# Mutating a minibinder against a Streptococcus ThiS family protein

The target is a ThiS family protein from Streptococcus: MKFKYLSKEVDYTTDNLESGINYLIEIDSEFKDTFLDKNGKLKWNCIIAKNGSILDFKRDNLAVVDIQPTDELFLMLQLSGG

Starting binder: MRILRALDPEGRRVILIVDNKGRIRRTILEKDISKKEFIELVKENLKNVSPKIRRYYLSLAKKHPGPANLNIPPDGD

This is the structural model for those sequences.
């Protein structure tokens, strides 16, 4: 699958969102610093779009998200209104 | 329909127009949105709410236009 974030593209073959996120943490400290909170969880304002559709996921349980190896994931941050 | 402000994968400030199934139908650069376009987005966001809620939020949006006010509730169900 392909991860797009911070003007980067990272390819990693997995069918598990948690595995993909852990890979990004391992290889890219900028990803870790930008998308993870102090507890090592995805920030509450993290938005993931799979093939143009926003995923409904829980930060405490990423393993249950339906992901295919051919999917494209956009990793974004929601901005507050004020 | 939901309207979200976000940083896109290129780090640009965007407005995402998301349908009820979660599909991103449109992405607009925040710097490019006009006052007219902002009001149209608010109207679209309010089309499914009660007339009382619609009047209140539309009045608020006209008095305080700006992308920061796009968090107005989308659905009145």
């Amino acid at each position: 699958m392909k991860f797009k974030y911070l003007s980067k593209e990272v390819d990693y073959t997995t069918d598990n969102l948690e595995s993909g996120i852990n890979y990004l943490i391992e290889i890219d400290s900028e990803f870790k610093d930008t998308f993870l909170d102090k507890n090592g969880k995805l920030k509450w304002n993290c938005i993931i779009a799979k093939n143009g559709s926003i995923l409904d996921f829980k930060r405490d349980n990423l393993a249950v998200v339906d992901i295919q190896p051919t999917d494209e994931l956009f990793l974004m941050l929601q901005l507050s209104g004020g | 329909m939901r309207i979200l402000r976000a940083l896109d994968p290129e780090g640009r400030r965007v407005i995402l127009i998301v349908d009820n199934k979660g599909r991103i139908r449109r992405t607009i650069l925040e710097k490019d949105i006009s006052k007219k376009e902002f009001i149209e987005l608010v109207k679209e966001n309010l089309k499914n709410v009660s007339p009382k809620i619609r009047r209140y939020y539309l009045s608020l949006a006209k008095k305080h236009p700006g992308p920061a006010n796009l968090n107005i509730p989308p659905d009145g169900d």

Every structure and outcome here comes from a computer prediction, not from an experiment.

## Arg5 to Ile

What does isoleucine do at position 5, in the binder's first strand?

Result: The modelled interaction is about the same, and the starting design remains the parent. Like arginine, isoleucine packs against target Leu79 and hydrogen-bonds to the backbone there and at Ser80.

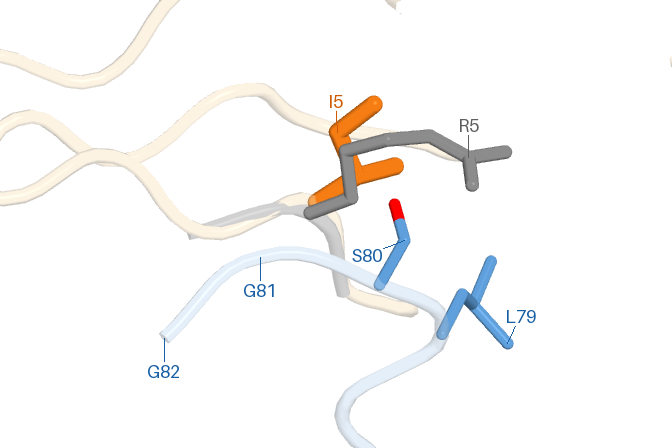
Arg5 to Ile, with the old side chain gray, the new one orange and target residues Leu79 through Gly82 blue. Only one of the repeated predictions is pictured each time, with dashes for its possible hydrogen bonds; a bond that most other predictions lack is treated as absent in the text.

## Arg5 to Leu

How does leucine fare in the same place?

Result: The mutation is computed to be neutral and is not kept. Leucine makes backbone bonds and packing contacts with target Leu79 and Ser80, suggesting that this parent needs no positive charge here.

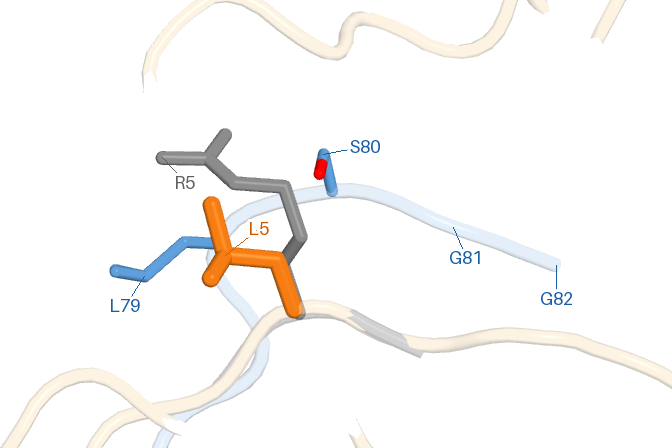
Arg5 to Leu beside target Leu79, Ser80, Gly81 and Gly82.

## Ala6 to Val and Lys35 to His

What comes of pairing these first-strand and first-helix mutations?

Result: The modelled interaction gets stronger, and this mutant becomes the parent. Alanine only grazes the target, whereas the larger valine rests against its Met76, Leu77 and Gln78. Binder Asn69 also gains hydrogen bonds to target Gln78 and Leu79. Position 35 makes no lasting contact, so valine is the likelier cause, though it is not tested alone.

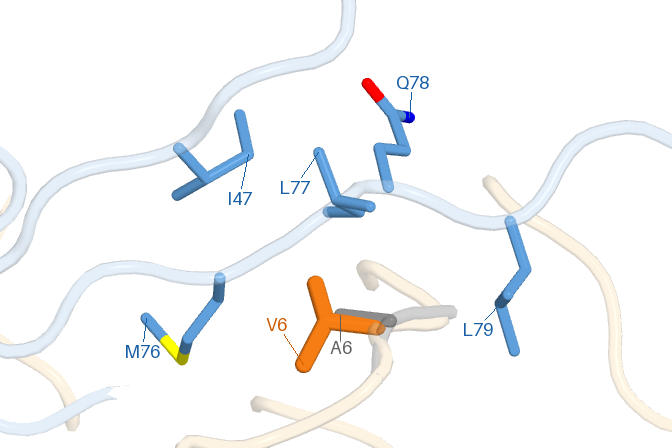
Ala6 to Val with target Ile47 and Met76 through Leu79.

## Met1 to Pro

What if the binder begins with proline?

Result: This is computed to be favorable and is carried forward. Neither residue has a steady hold on the target, so the contacts do not explain the gain.

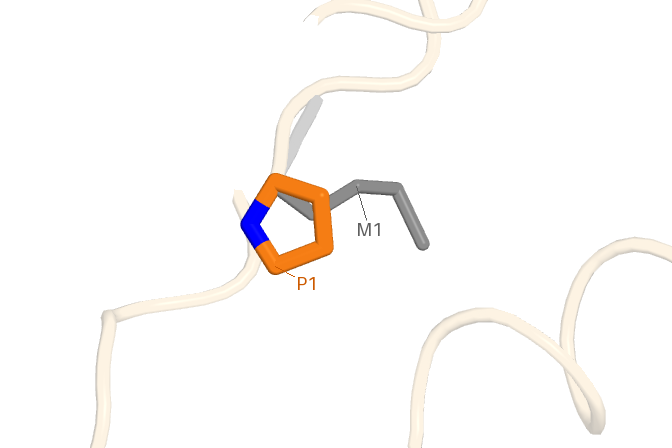
Met1 to Pro, with no target residue near enough to draw.

## Arg5 to Gly

What happens with no side chain at position 5?

Result: The modelled interaction gets much weaker, so arginine stays. Glycine keeps the backbone bond to target Leu79 but loses the packing there and the bond to Ser80, while binder Asn69 lets go of target Gln78. Lost packing and a more flexible strand may both contribute.

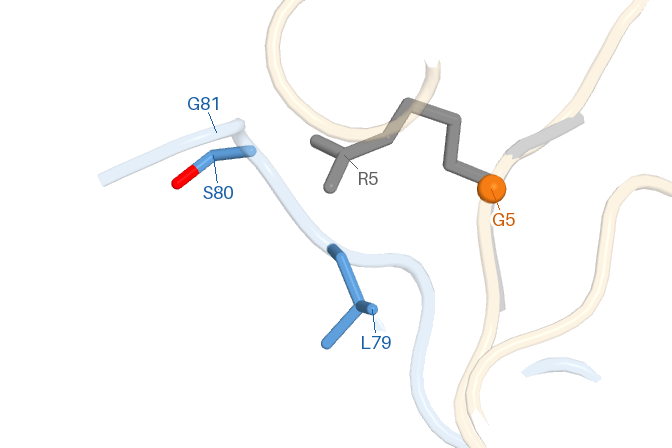
Arg5 to Gly near target Leu79, Ser80 and Gly81.

## Arg5 to Leu and Arg23 to Met

How does Leu5 behave alongside a loop methionine?

Result: The pair is computed to be unfavorable and is dropped. Leu5 still holds target Leu79 and Ser80, and Met23 settles against target Ser53. However, binder His64 and Asn69 lose hydrogen bonds to target Gly82 and Gln78, respectively. Leucine is neutral in the starting design, so either Met23 or the changed parent could account for the difference.

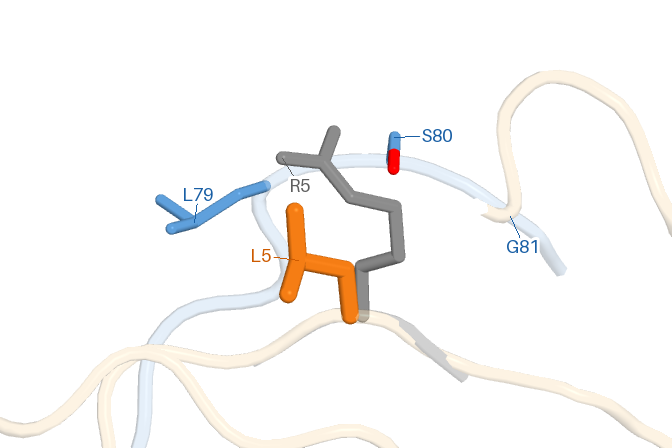
Arg5 to Leu with target Leu79, Ser80 and Gly81.

## Ile53 to Arg

Does adding a charge to the binder's second helix matter?

Result: The modelled interaction hardly changes, and the parent stands. Neither side chain makes sustained contact with the target.

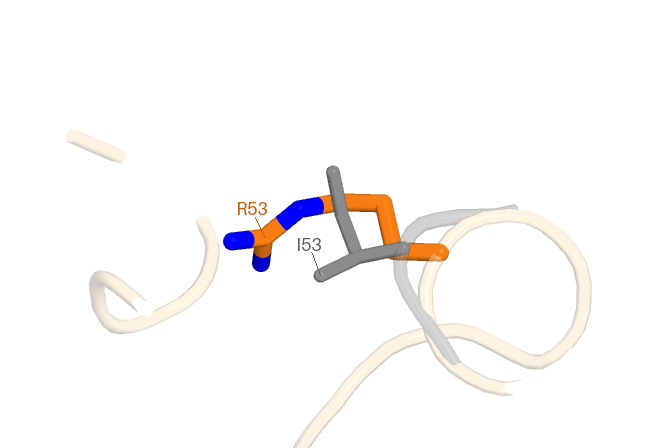
Ile53 to Arg, with no target residue close enough to show.

## Arg13 to Pro, Ile53 to Arg and Ala68 to Ile

What if Arg53 comes with a second-strand proline and a loop isoleucine?

Result: The modelled interaction strengthens, and all three enter the parent. Ile68 lies against target Gly81 and Gly82, where the parent's alanine has no steady contact, and neighboring Asn69 gains hydrogen bonds to Gly81. Pro13 largely gives up arginine's contact with target Leu79. Glycines leave their backbone accessible to a larger side chain, which may explain the gain, but Ile68 is not tested separately.

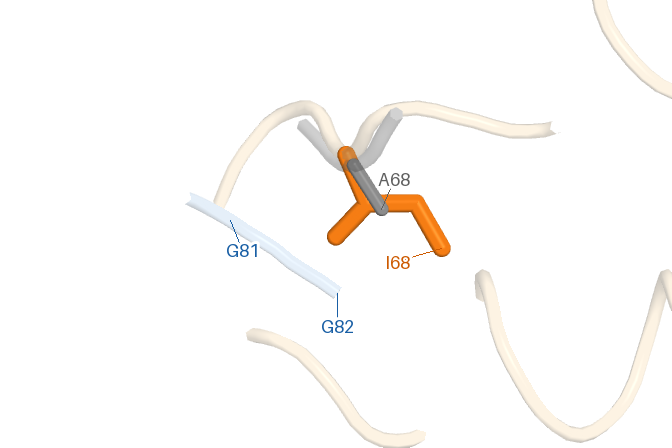
Ala68 to Ile beside target Gly81 and Gly82.

## Val6 to Ala, His64 to Tyr and Asn69 to Ala

What follows from restoring Ala6 while changing two late loop residues?

Result: The combination is computed to be unfavorable and is set aside. Ala6 loses valine's close packing, Tyr64 lacks histidine's contact with target Gly82, and Ala69 gives up hydrogen bonds to target Gln78, Leu79 and Gly81. Any of these losses could matter.

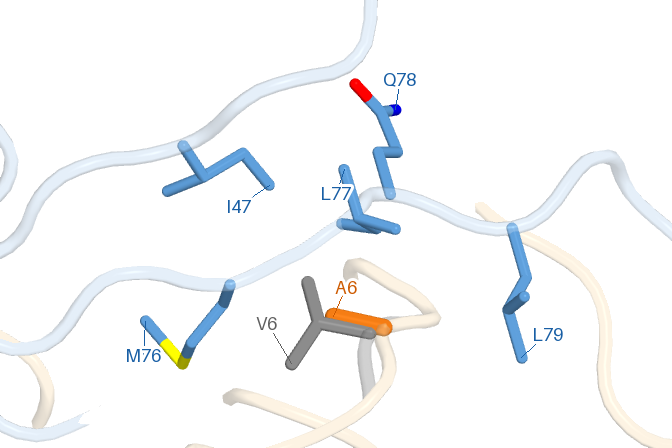
Val6 to Ala with target Ile47 and Met76 through Leu79.

## Val6 to Ala, Pro9 to Tyr and Glu10 to Ala

And if Ala6 accompanies mutations in the loop after the first strand?

Result: The modelled interaction weakens, leaving the parent in place. Tyr9 keeps most of proline's contacts but misses target Met76, as does Ala6. Ala10 cannot replace glutamate's hydrogen bond to target Ser7, so both nonpolar and polar contacts suffer.

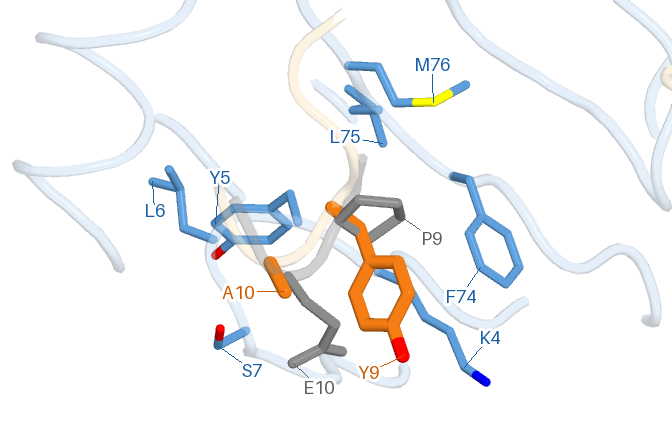
Pro9 to Tyr and Glu10 to Ala near target Lys4, Ser7, Phe74 and Met76.

## Arg5 to Glu, Leu7 to Ile and Val18 to Arg

How do these mutations across the first two strands fare?

Result: They are computed to be highly unfavorable and are not kept. The parent's residues contact target Leu77, Leu79, Ser80 and Ile54, but the mutant cannot be placed reliably. A charged Arg18 may suit the target's nonpolar Ile54 poorly, although that is conjecture.

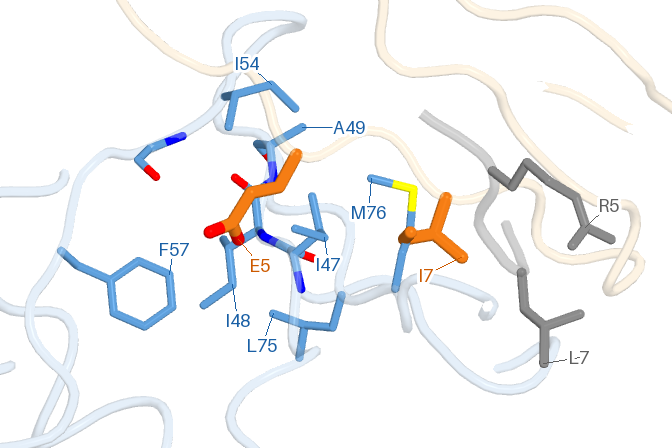
Arg5 to Glu and Leu7 to Ile, overlaid on the parent's pose, with target residues including Ile47, Ile54 and Met76.

## Pro9 to Ile and Glu10 to Asp

What do a branched side chain and a shorter acid do in the early loop?

Result: The modelled interaction becomes far weaker, and the parent stays. Its Pro9 and Glu10 together engage target Lys4, Leu6, Ser7, Phe74 and Met76, whereas the mutant has no dependable predicted arrangement. Proline's ring may help shape this loop, but the two effects cannot be separated.

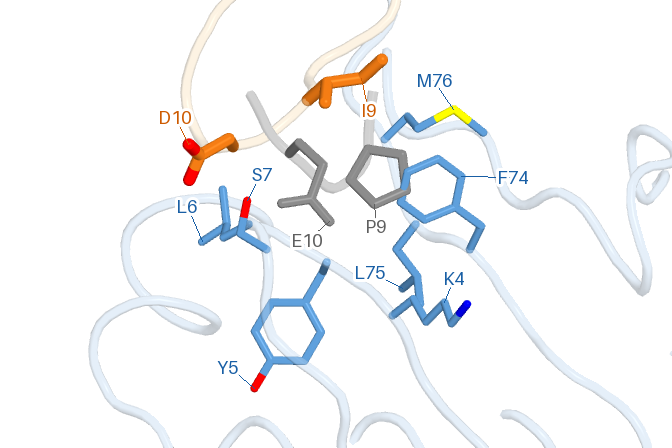
Pro9 to Ile and Glu10 to Asp with target Lys4 through Ser7 and Phe74 through Met76.

## Leu16 to Tyr

What does an aromatic ring do at this second-strand position?

Result: It is computed to make little difference, so leucine remains. Both side chains lean on target Met76, which suggests some latitude in shape.

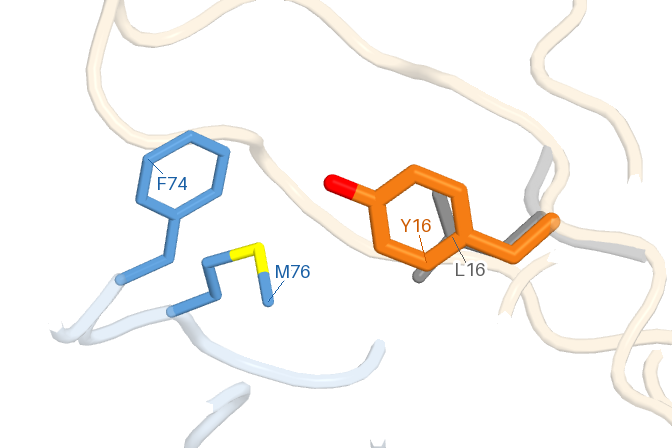
Leu16 to Tyr beside target Phe74 and Met76.

## Ile24 to Phe

What about a ring at loop position 24?

Result: The modelled interaction gets weaker, and isoleucine is retained. Phenylalanine keeps the contacts with target Gly52 and Ile54 and also reaches Ala49 and Met76. Yet binder Val6 and Leu16 lose their packing against Met76, so the ring may crowd out existing contacts.

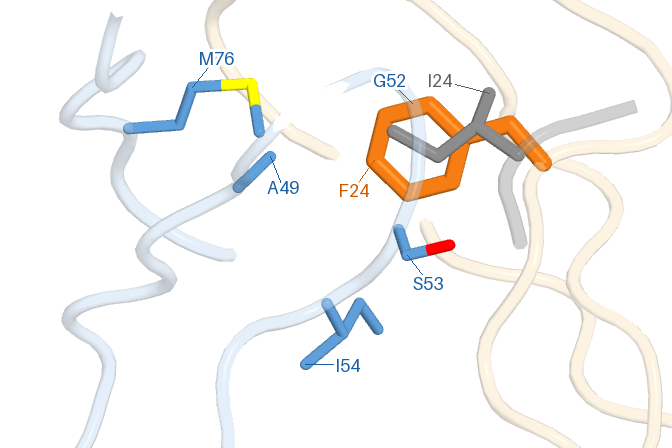
Ile24 to Phe among target Ala49, Gly52, Ile54 and Met76.

## Ile24 to Ser

How does a small polar residue compare there?

Result: Serine is computed to be unfavorable and is discarded. The backbone bond to target Gly52 survives, but packing against Gly52 and Ile54 disappears. Together with phenylalanine, this points to a preference for a medium-sized hydrophobic side chain.

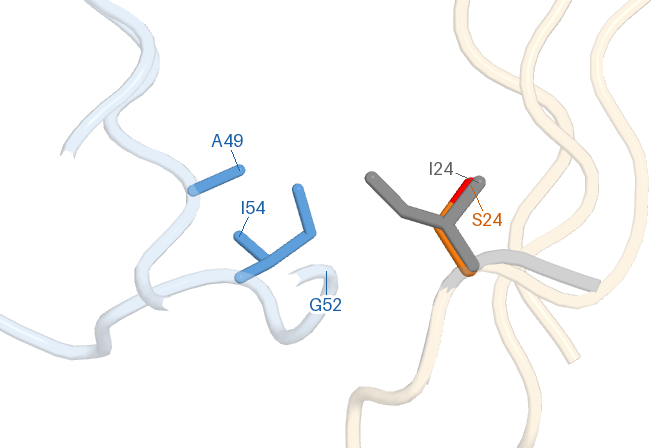
Ile24 to Ser near target Ala49, Gly52 and Ile54.

## Arg5 to Gln, Pro9 to Ser and Pro13 to Tyr

What happens when the first two strands and their connecting loop change together?

Result: The modelled interaction weakens sharply, and none is kept. Gln5 bonds to target Ser80 and Tyr13 meets target Leu79, but Ser9 lacks proline's packing against target Met76. Binder Ile68 also loses target Gly81 and Gly82. No single mutation can be blamed.

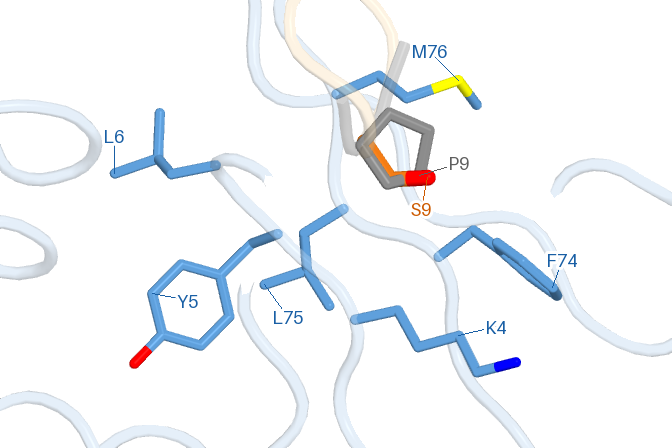
Pro9 to Ser with target Lys4, Leu6, Phe74 and Met76.

## Val18 to Met

What does a longer nonpolar side chain do in the second strand?

Result: The mutation is computed to be unfavorable, so valine stays. Both contact target Ile54, but with methionine, binder Leu16 loses target Met76 and binder Asn69 loses its bond to target Gln78. The extra length may shift how the binder sits.

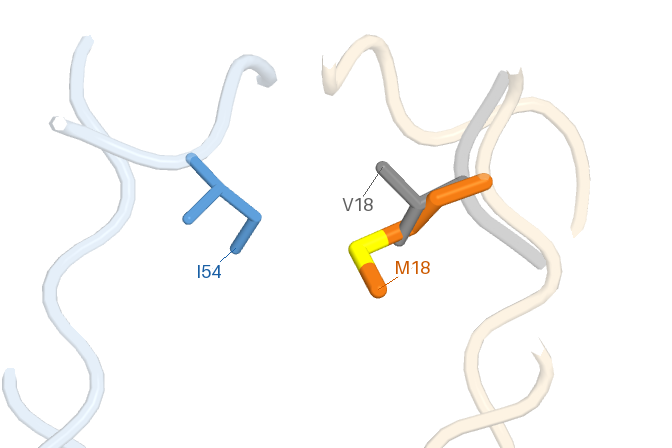
Val18 to Met beside target Ile54.

## Arg5 to Trp and Asn69 to Tyr

How do aromatics fare in the first strand and late loop?

Result: A much weaker modelled interaction leaves the parent unchanged. Trp5 holds target Leu79 but not Ser80, and Tyr69 loses all of asparagine's bonds to target Gln78, Leu79 and Gly81. A bulky ring probably cannot stand in for the compact amide, though either mutation may contribute.

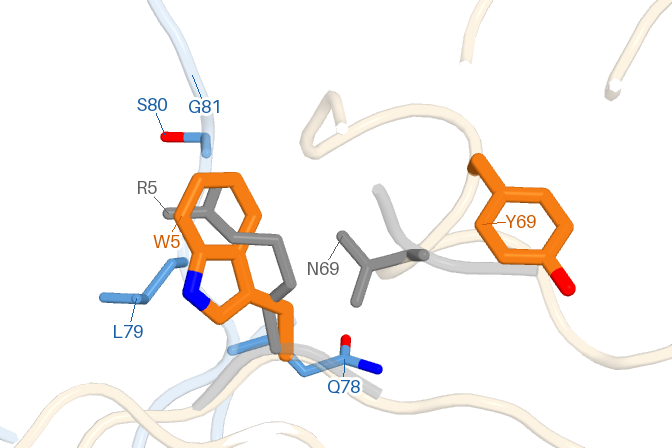
Arg5 to Trp and Asn69 to Tyr with target Gln78 through Gly81.

## Leu7 to Pro

What does proline do at this first-strand position?

Result: It is computed to be strongly unfavorable and is not adopted. Packing against target Leu79 persists, but the backbone bond to Leu77 is gone, and binder Val6 loses target Leu77 and Gln78. Proline has no backbone NH to donate, which likely disrupts the strand pairing.

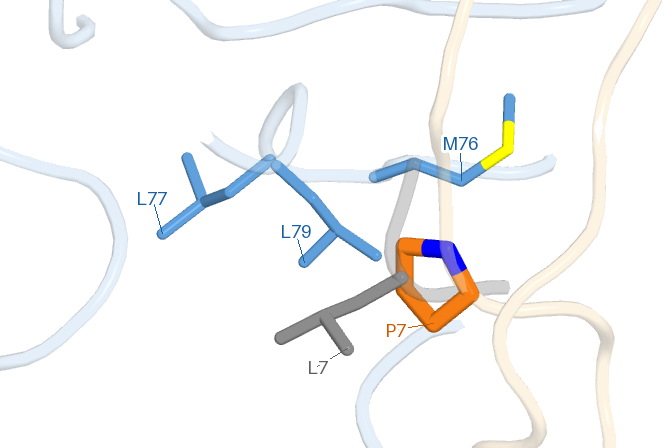
Leu7 to Pro near target Met76, Leu77 and Leu79.

## What does this target want from a binder?

The best design carries Met1 to Pro, Ala6 to Val, Arg13 to Pro, Lys35 to His, Ile53 to Arg and Ala68 to Ile. Its modelled interaction is far stronger than the starting design's, and its interface is confidently predicted.

Final binder: PRILRVLDPEGRPVILIVDNKGRIRRTILEKDISHKEFIELVKENLKNVSPKRRRYYLSLAKKHPGPINLNIPPDGD

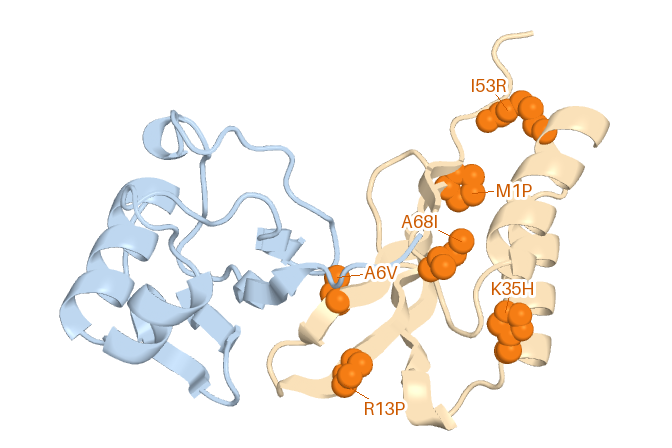
The final complex, with the target pale blue, the binder pale orange and side chains that differ from the start as orange spheres.

The predictions favor a binder strand whose positions 5 and 7 pair with the backbone of target Leu79 and Leu77. Position 5 appears to need a side chain against Leu79: arginine serves, as do isoleucine and leucine in the starting design. Binder Val6 adds nonpolar packing on target Met76 through Gln78.

Around that strand, they favor Pro9 against target Lys4, Phe74 and Met76, with Glu10 bonding to target Ser7. Leucine or tyrosine at 16 covers target Met76, and the modestly sized hydrophobic Val18 and Ile24 suit target Ile54. At the target's tail, binder Ile68 supplies packing and Asn69 supplies hydrogen bonds. Support for positions 6, 9, 10, 68 and 69 comes only from combined mutations.

The predictions disfavor glycine at 5, proline at 7, methionine at 18, and either a bulky ring or a small polar residue at 24. They also caution against adding contacts at the expense of those a binder already has.